User: What is the target, and where is its binding site?

Reply: It is an acylphosphatase from Anaerostipes. The site spans a glycine-rich loop, the following helix and neighbouring loops. Every structure and outcome here is computed, and none is measured.

User: These are the sequences.

Target: MKKKRVECHYYGRVQGVGFRYWAQMQGSKFKLTGWVRNEYDGSVTVQVQGTEEQIENFLYGMEHGHRFIRIDELKVSAIPIKEGESDFRVTY

Starting minibinder, 92 residues: EPPDEPIFAIQPEEGSEFKILRERLGDGSITYVGFFLEITDEGPTLVMSEPLTEEEAERVAAAFKKDGKRLAKELSNASDDEALALIKALAQ

Folding the sequences together gives this model.
């Protein structure tokens, strides 16, 4: 299966609600690599890398995750693969 | 600044865990979020609190330290609304 990488921009009630912790759990569950970062404007950016199916599972889990996380808008863009990435982490 | 690390963690019963994470928001402000994680046959489940102040987080931690087994049972059996209300009451 061919690996892909996407960048996701989440807008809504997404900071201060455990979003980054949930993203780490979903990334680990679906064996994705990448990172998650809070942005100054209150949004959250995620990059995830894996197969199409793994990424789809991640996106579903984030959208249907915890009730207190409210995603008002999600923008997804394809980006180049990052070679040698082996974990999913919070960055700043 | 340090990553989102637990400031409090306890395993009140086998198969469950309660944590409080210190989260730095994108604008630099600090908040705290409580997490109740439970391992079930269907996989992990998660209940998250509303954002807490440091003092509220300390009170919630103290409550779990004193009575965590009972609180874990209540959270395990609670609806999402009931679980949020319980944690909010402990924060007072």

Does P51Q strengthen or weaken the predicted complex?

Reply: It strengthens it, and the variant becomes the parent. On the binder's fourth strand, Pro51 only grazes target Gly16, whereas Gln51 rests against it. The longer side chain probably reaches this loop better.

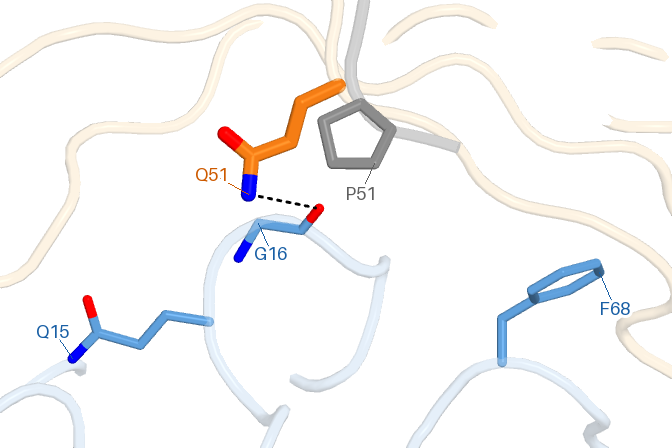
P51Q beside target Gln15, Gly16 and Phe68, with the old side chain gray, the new orange and the target blue. Dashes in these pictures mark polar contacts in a single prediction; the description keeps to bonds found in a majority of the models.

User: If the binder carried P44R, M48A, D80P and L84Q, would predicted binding get stronger?

Reply: Yes, and all four carry forward. Arg44 keeps proline's contact with target Met25. Ala48 largely withdraws from target Phe68, which binder Leu46 and Ser49 now meet. Pro80 trades a salt bridge to target Arg67 for packing, and Gln84 brushes target Arg13. No single change can take the credit.

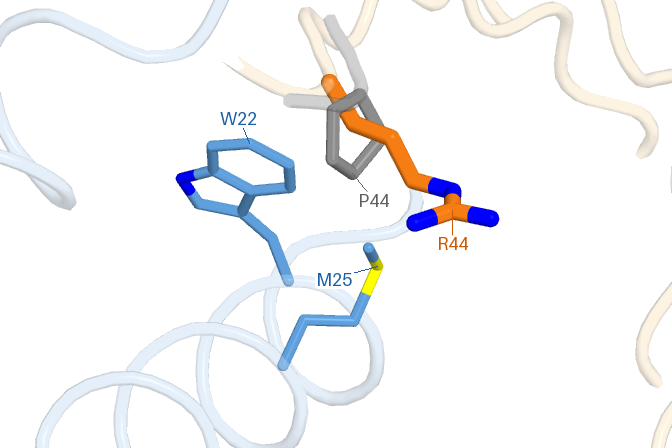
P44R with target Trp22 and Met25.

User: True or false: S16V, A48V, Q51P and D67N would boost predicted affinity.

Reply: False; it drops sharply. Val48 reaches target Val17, but Pro51 loses glutamine's hydrogen bond to the target's Gly16 backbone. Binder Leu46 also loses its backbone pairing with target Gly65 and Arg67. These losses may explain the drop, since binder positions 16 and 67 make no lasting contact before or after.

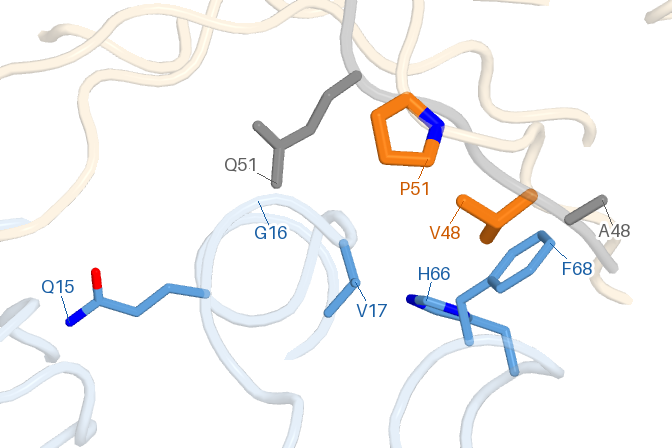
A48V and Q51P with target Gly16, Val17 and Phe68.

User: Does R24T make the modelled association less stable?

Reply: Yes. On the binder's second strand, Thr24 keeps the backbone hydrogen bond to target Asn38 but loses arginine's contact with target Tyr92. Threonine is probably too short to lie against that ring.

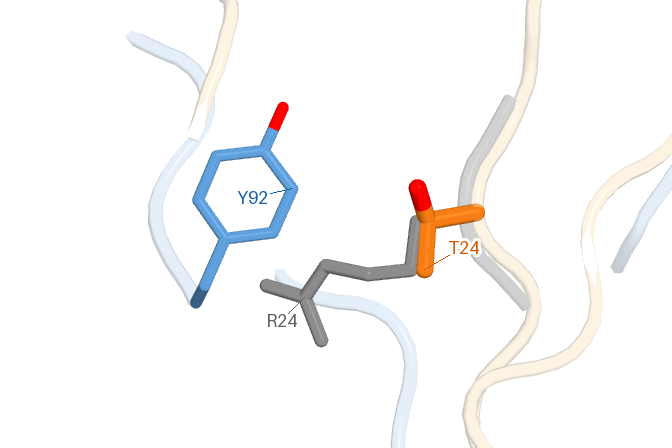
R24T with target Tyr92.

User: Do E23D, R24E, V47A and S49Q strengthen or weaken the predicted complex?

Reply: They weaken it greatly, leaving no reliable pose. In the parent, Glu23 hydrogen-bonds to target Gly16 and Asn38, Arg24 meets target Tyr92, Ser49 bonds to the target's Val17 backbone, and Val47 is peripheral. Altering the reach of those polar groups may be responsible.

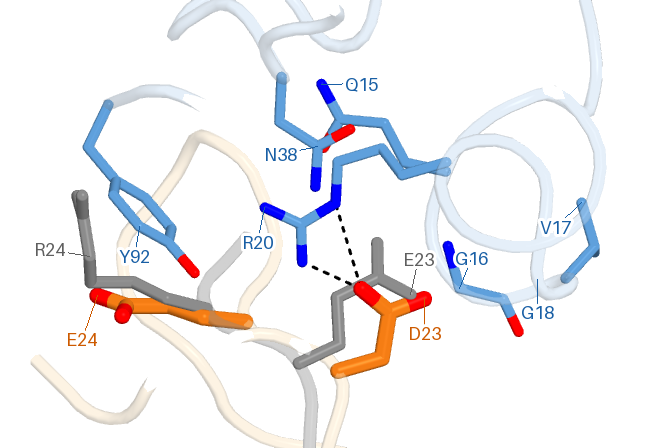
E23D and R24E with target Gly16, Arg20, Asn38 and Tyr92.

User: With R24E, L25I, L46Y and V47A, would predicted binding get stronger?

Reply: No, it would be far weaker, with no trustworthy placement. The parent's Leu25 lies against target Gln15, and Leu46 fits among target Trp22, His66 and Phe68. Tyrosine might crowd that spot, but this variant shares R24E and V47A with the previous one, so the cause is unresolved.

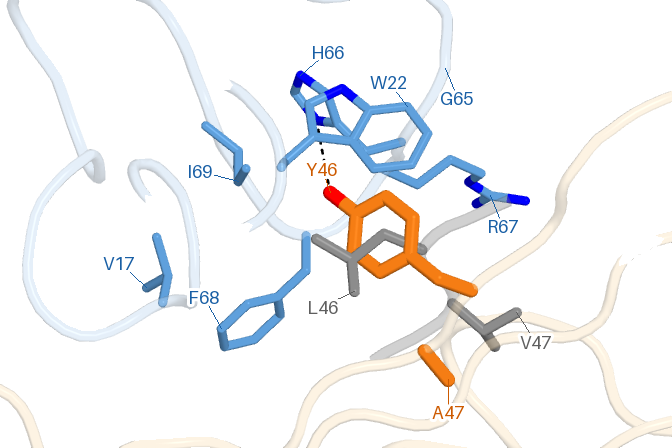
L46Y and V47A with target Trp22, His66, Arg67 and Phe68.

User: True or false: D27E, E38T, R44F and Q51A would raise predicted affinity.

Reply: False; it falls steeply, and the pose is uncertain. In the parent, these positions meet target Tyr40, Arg67, Met25 and Gly16, respectively. Threonine cannot make Glu38's salt bridge, nor alanine Gln51's side-chain hydrogen bond, and either could matter.

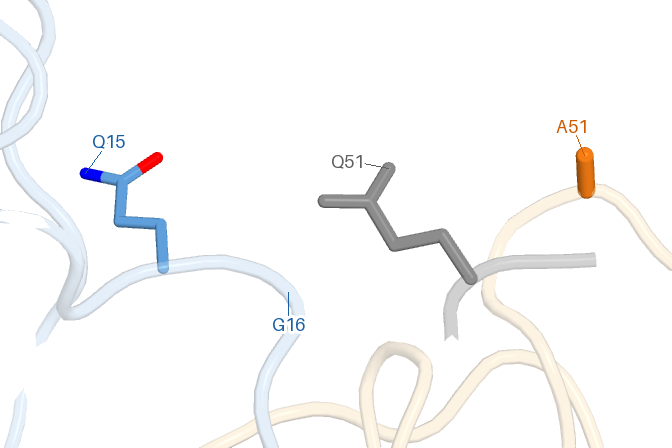
Q51A, laid onto the parent's pose, with target Gln15 and Gly16.

User: Do G26A, A48M, Q51P and P80D make the modelled association less stable?

Reply: Yes. Ala26 adds contact with target Tyr40, Met48 meets target Gly18, Trp22 and His66, and Asp80 regains the salt bridge to target Arg67. However, Pro51 gives up target Gly16 for Val17, the binder shifts, and its Lys19 loses a hydrogen bond to target Tyr21. The new contacts apparently do not compensate.

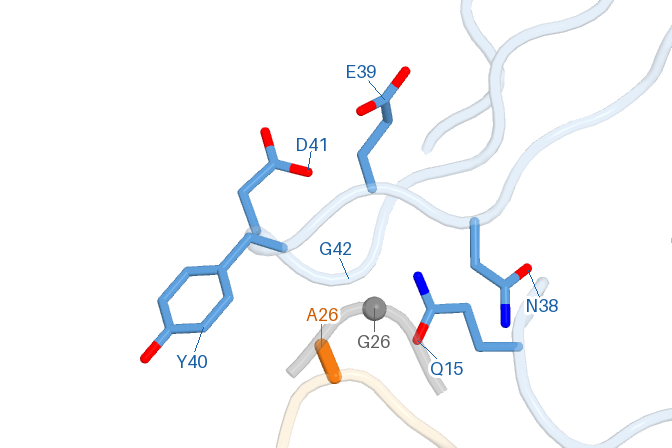
G26A with target Gln15, Asn38 and Tyr40.

User: Does E23A strengthen or weaken the predicted complex?

Reply: It weakens it severely, and no dependable pose remains. Binder Glu23 hydrogen-bonds to the target's Gly16 backbone and Asn38 while lying against target Arg20. Acylphosphatases use this region to hold phosphate, so a carboxylate plausibly suits it in a way a methyl group cannot.

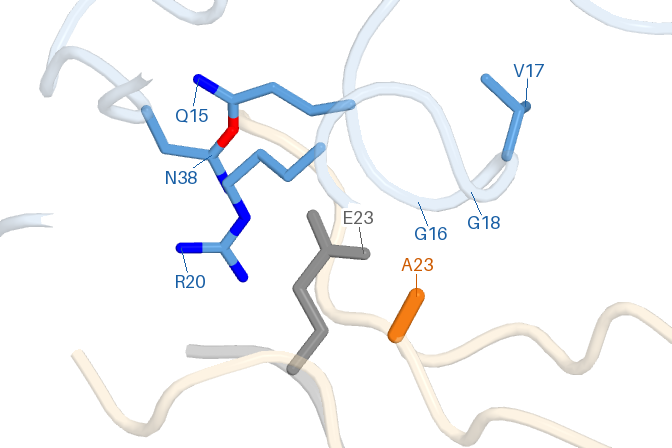
E23A with target Gly16, Arg20 and Asn38.

User: If the binder carried G26M, would predicted binding get stronger?

Reply: No, it would weaken greatly. Met26 touches target Asn38 and Tyr40 but loses glycine's backbone hydrogen bond to target Gln15. Alanine kept that bond, so this binder loop probably has little room for bulk.

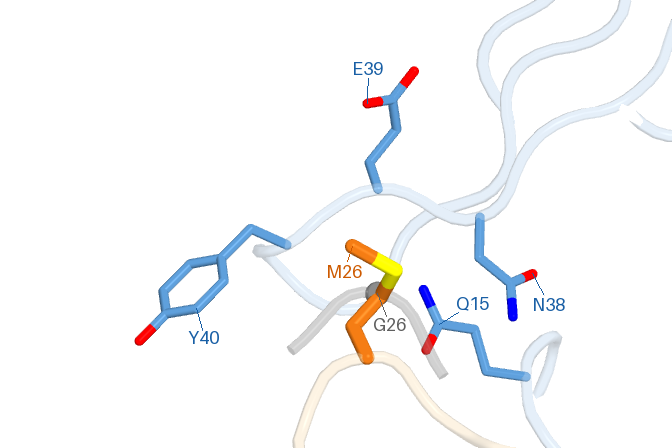
G26M with target Gln15, Asn38 and Tyr40.

User: True or false: L25D would boost predicted affinity.

Reply: False; it drops sharply, with no credible pose. Binder Leu25 rests on target Gln15. Aspartate offers less nonpolar surface and is costly to shield from water, which may explain the loss.

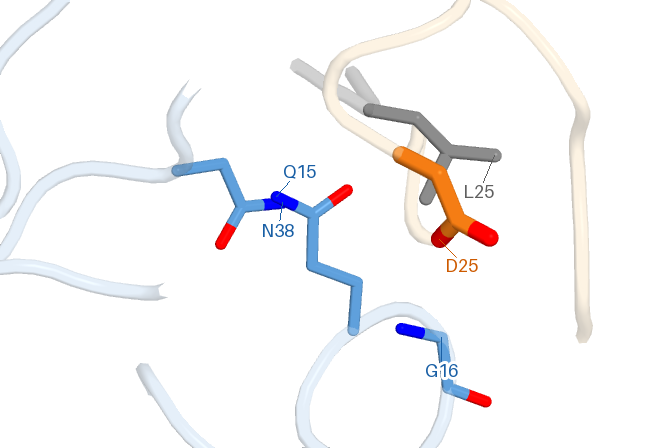
L25D with target Gln15, Gly16 and Asn38.

User: Does E1G make the modelled association less stable?

Reply: No, it becomes more stable, and this is the new parent. The binder's first residue leaves target Tyr92 and makes a backbone hydrogen bond to target Asp87. Removing a negative side chain may ease the approach to that aspartate.

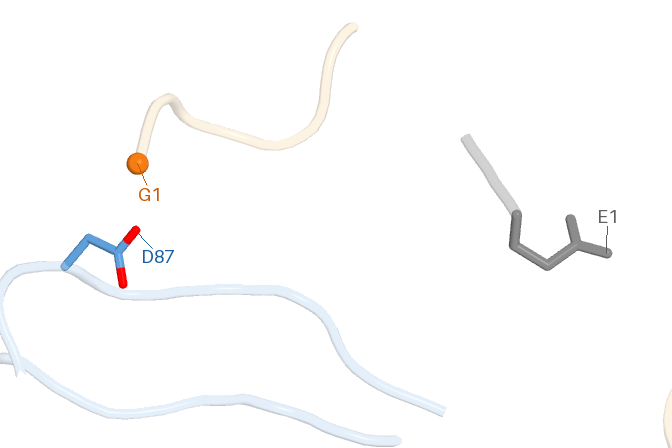
E1G with target Asp87, the old binder laid onto the new pose.

User: Do P3E and F35L strengthen or weaken the predicted complex?

Reply: They strengthen it, and both are kept. Pro3 only skims target Gln24, whereas Glu3 lies against target Tyr92 and hydrogen-bonds to it. On the binder's third strand, Leu35 keeps phenylalanine's contact with target Tyr21 and adds target Gly18. Either change could account for the gain.

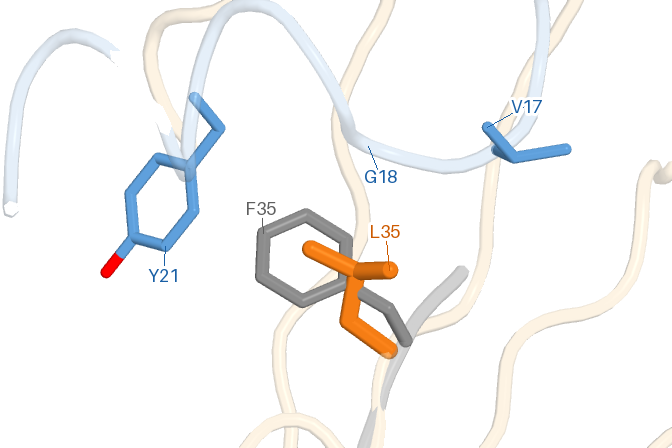
F35L with target Val17, Gly18 and Tyr21.

User: With E38D and E42D, would predicted binding get stronger?

Reply: No, it would weaken. Asp38 loses glutamate's salt bridge to target Arg67, presumably for lack of reach. Asp42 loses only a glancing contact with target Lys29, though its effect cannot be separated.

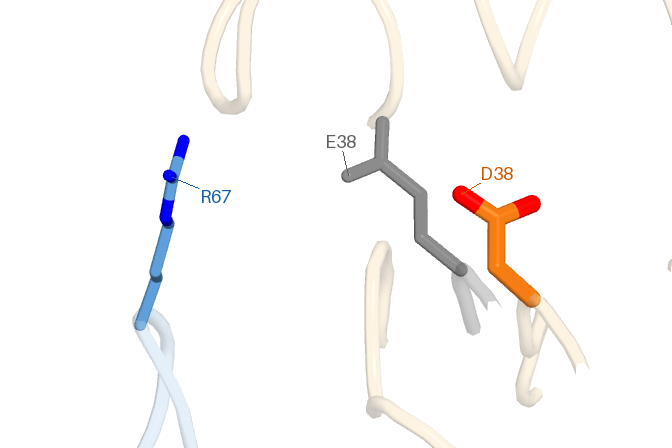
E38D with target Arg67.

User: True or false: D4E would raise predicted affinity.

Reply: False; it goes down. Near the binder's N-terminus, Glu4 keeps aspartate's salt bridge to target Arg20 and its contact with target Val90. Binder Glu23 even gains a salt bridge to that arginine, so the contacts do not explain the decline.

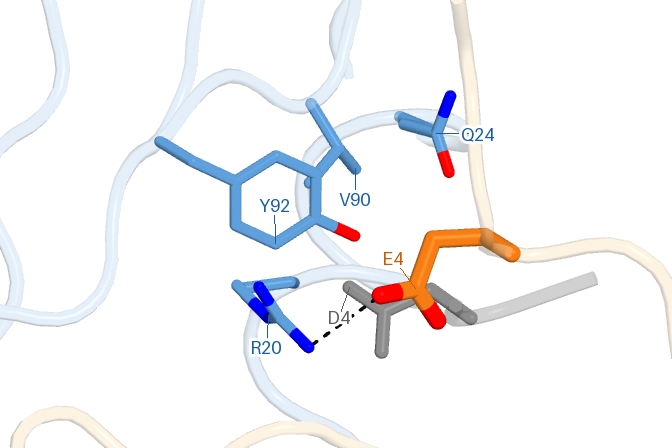
D4E with target Arg20, Gln24, Val90 and Tyr92.

User: Does E42V make the modelled association less stable?

Reply: Yes. Both side chains at this binder loop position only graze target Lys29. Elsewhere, binder Arg24 loses contact with target Tyr92, but the link to this change is unclear.

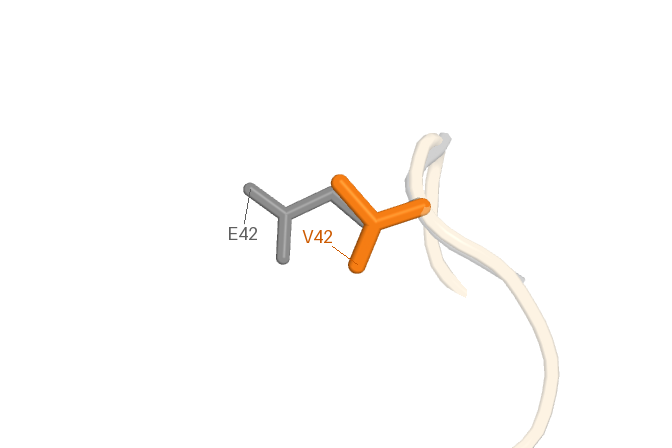
E42V, with no target residue close enough to be drawn.

User: Which design comes out best?

Reply: The one carrying E1G, P3E, F35L, P44R, M48A, P51Q, D80P and L84Q. Its predicted binding is far better than the starting design's, with a confidently modelled interface.

Final sequence: GPEDEPIFAIQPEEGSEFKILRERLGDGSITYVGLFLEITDEGRTLVASEQLTEEEAERVAAAFKKDGKRLAKELSNASPDEAQALIKALAQ

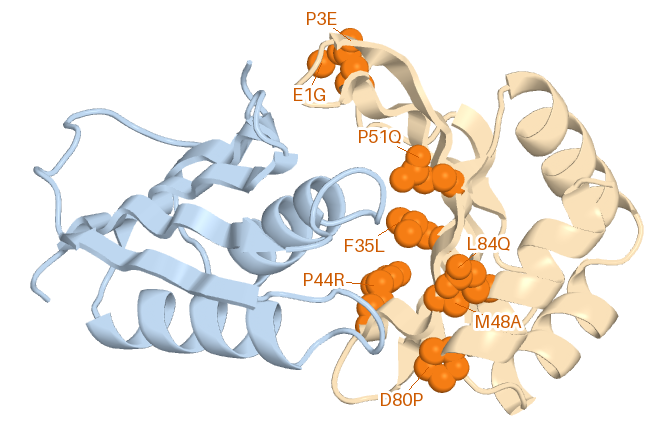
The final complex, with the target pale blue, the binder pale orange and side chains that differ from the start as orange spheres.

User: What does this target want from a binder?

Reply: The predictions favor a close fit around the target's loop from Gln15 to Gly18. On the binder, that means a carboxylate at Glu23, nonpolar Leu25, tiny Gly26 and the longer reach of Gln51. Toward target Arg20 and Tyr92, they favor binder Asp4 and long Arg24, with Gly1 at the terminus.

The evidence for Glu3 and the remaining positions comes from grouped changes. Binder Leu35 covers target Tyr21, Leu46 sits among the target's aromatic rings while pairing with its backbone, and Glu38 reaches target Arg67.

The predictions argue against removing the acid at binder position 23, or placing aspartate at 25, bulk at 26, threonine at 24, proline at 51 or valine at 42. Even swapping aspartate and glutamate calls for caution, since every variant containing such a swap fares worse.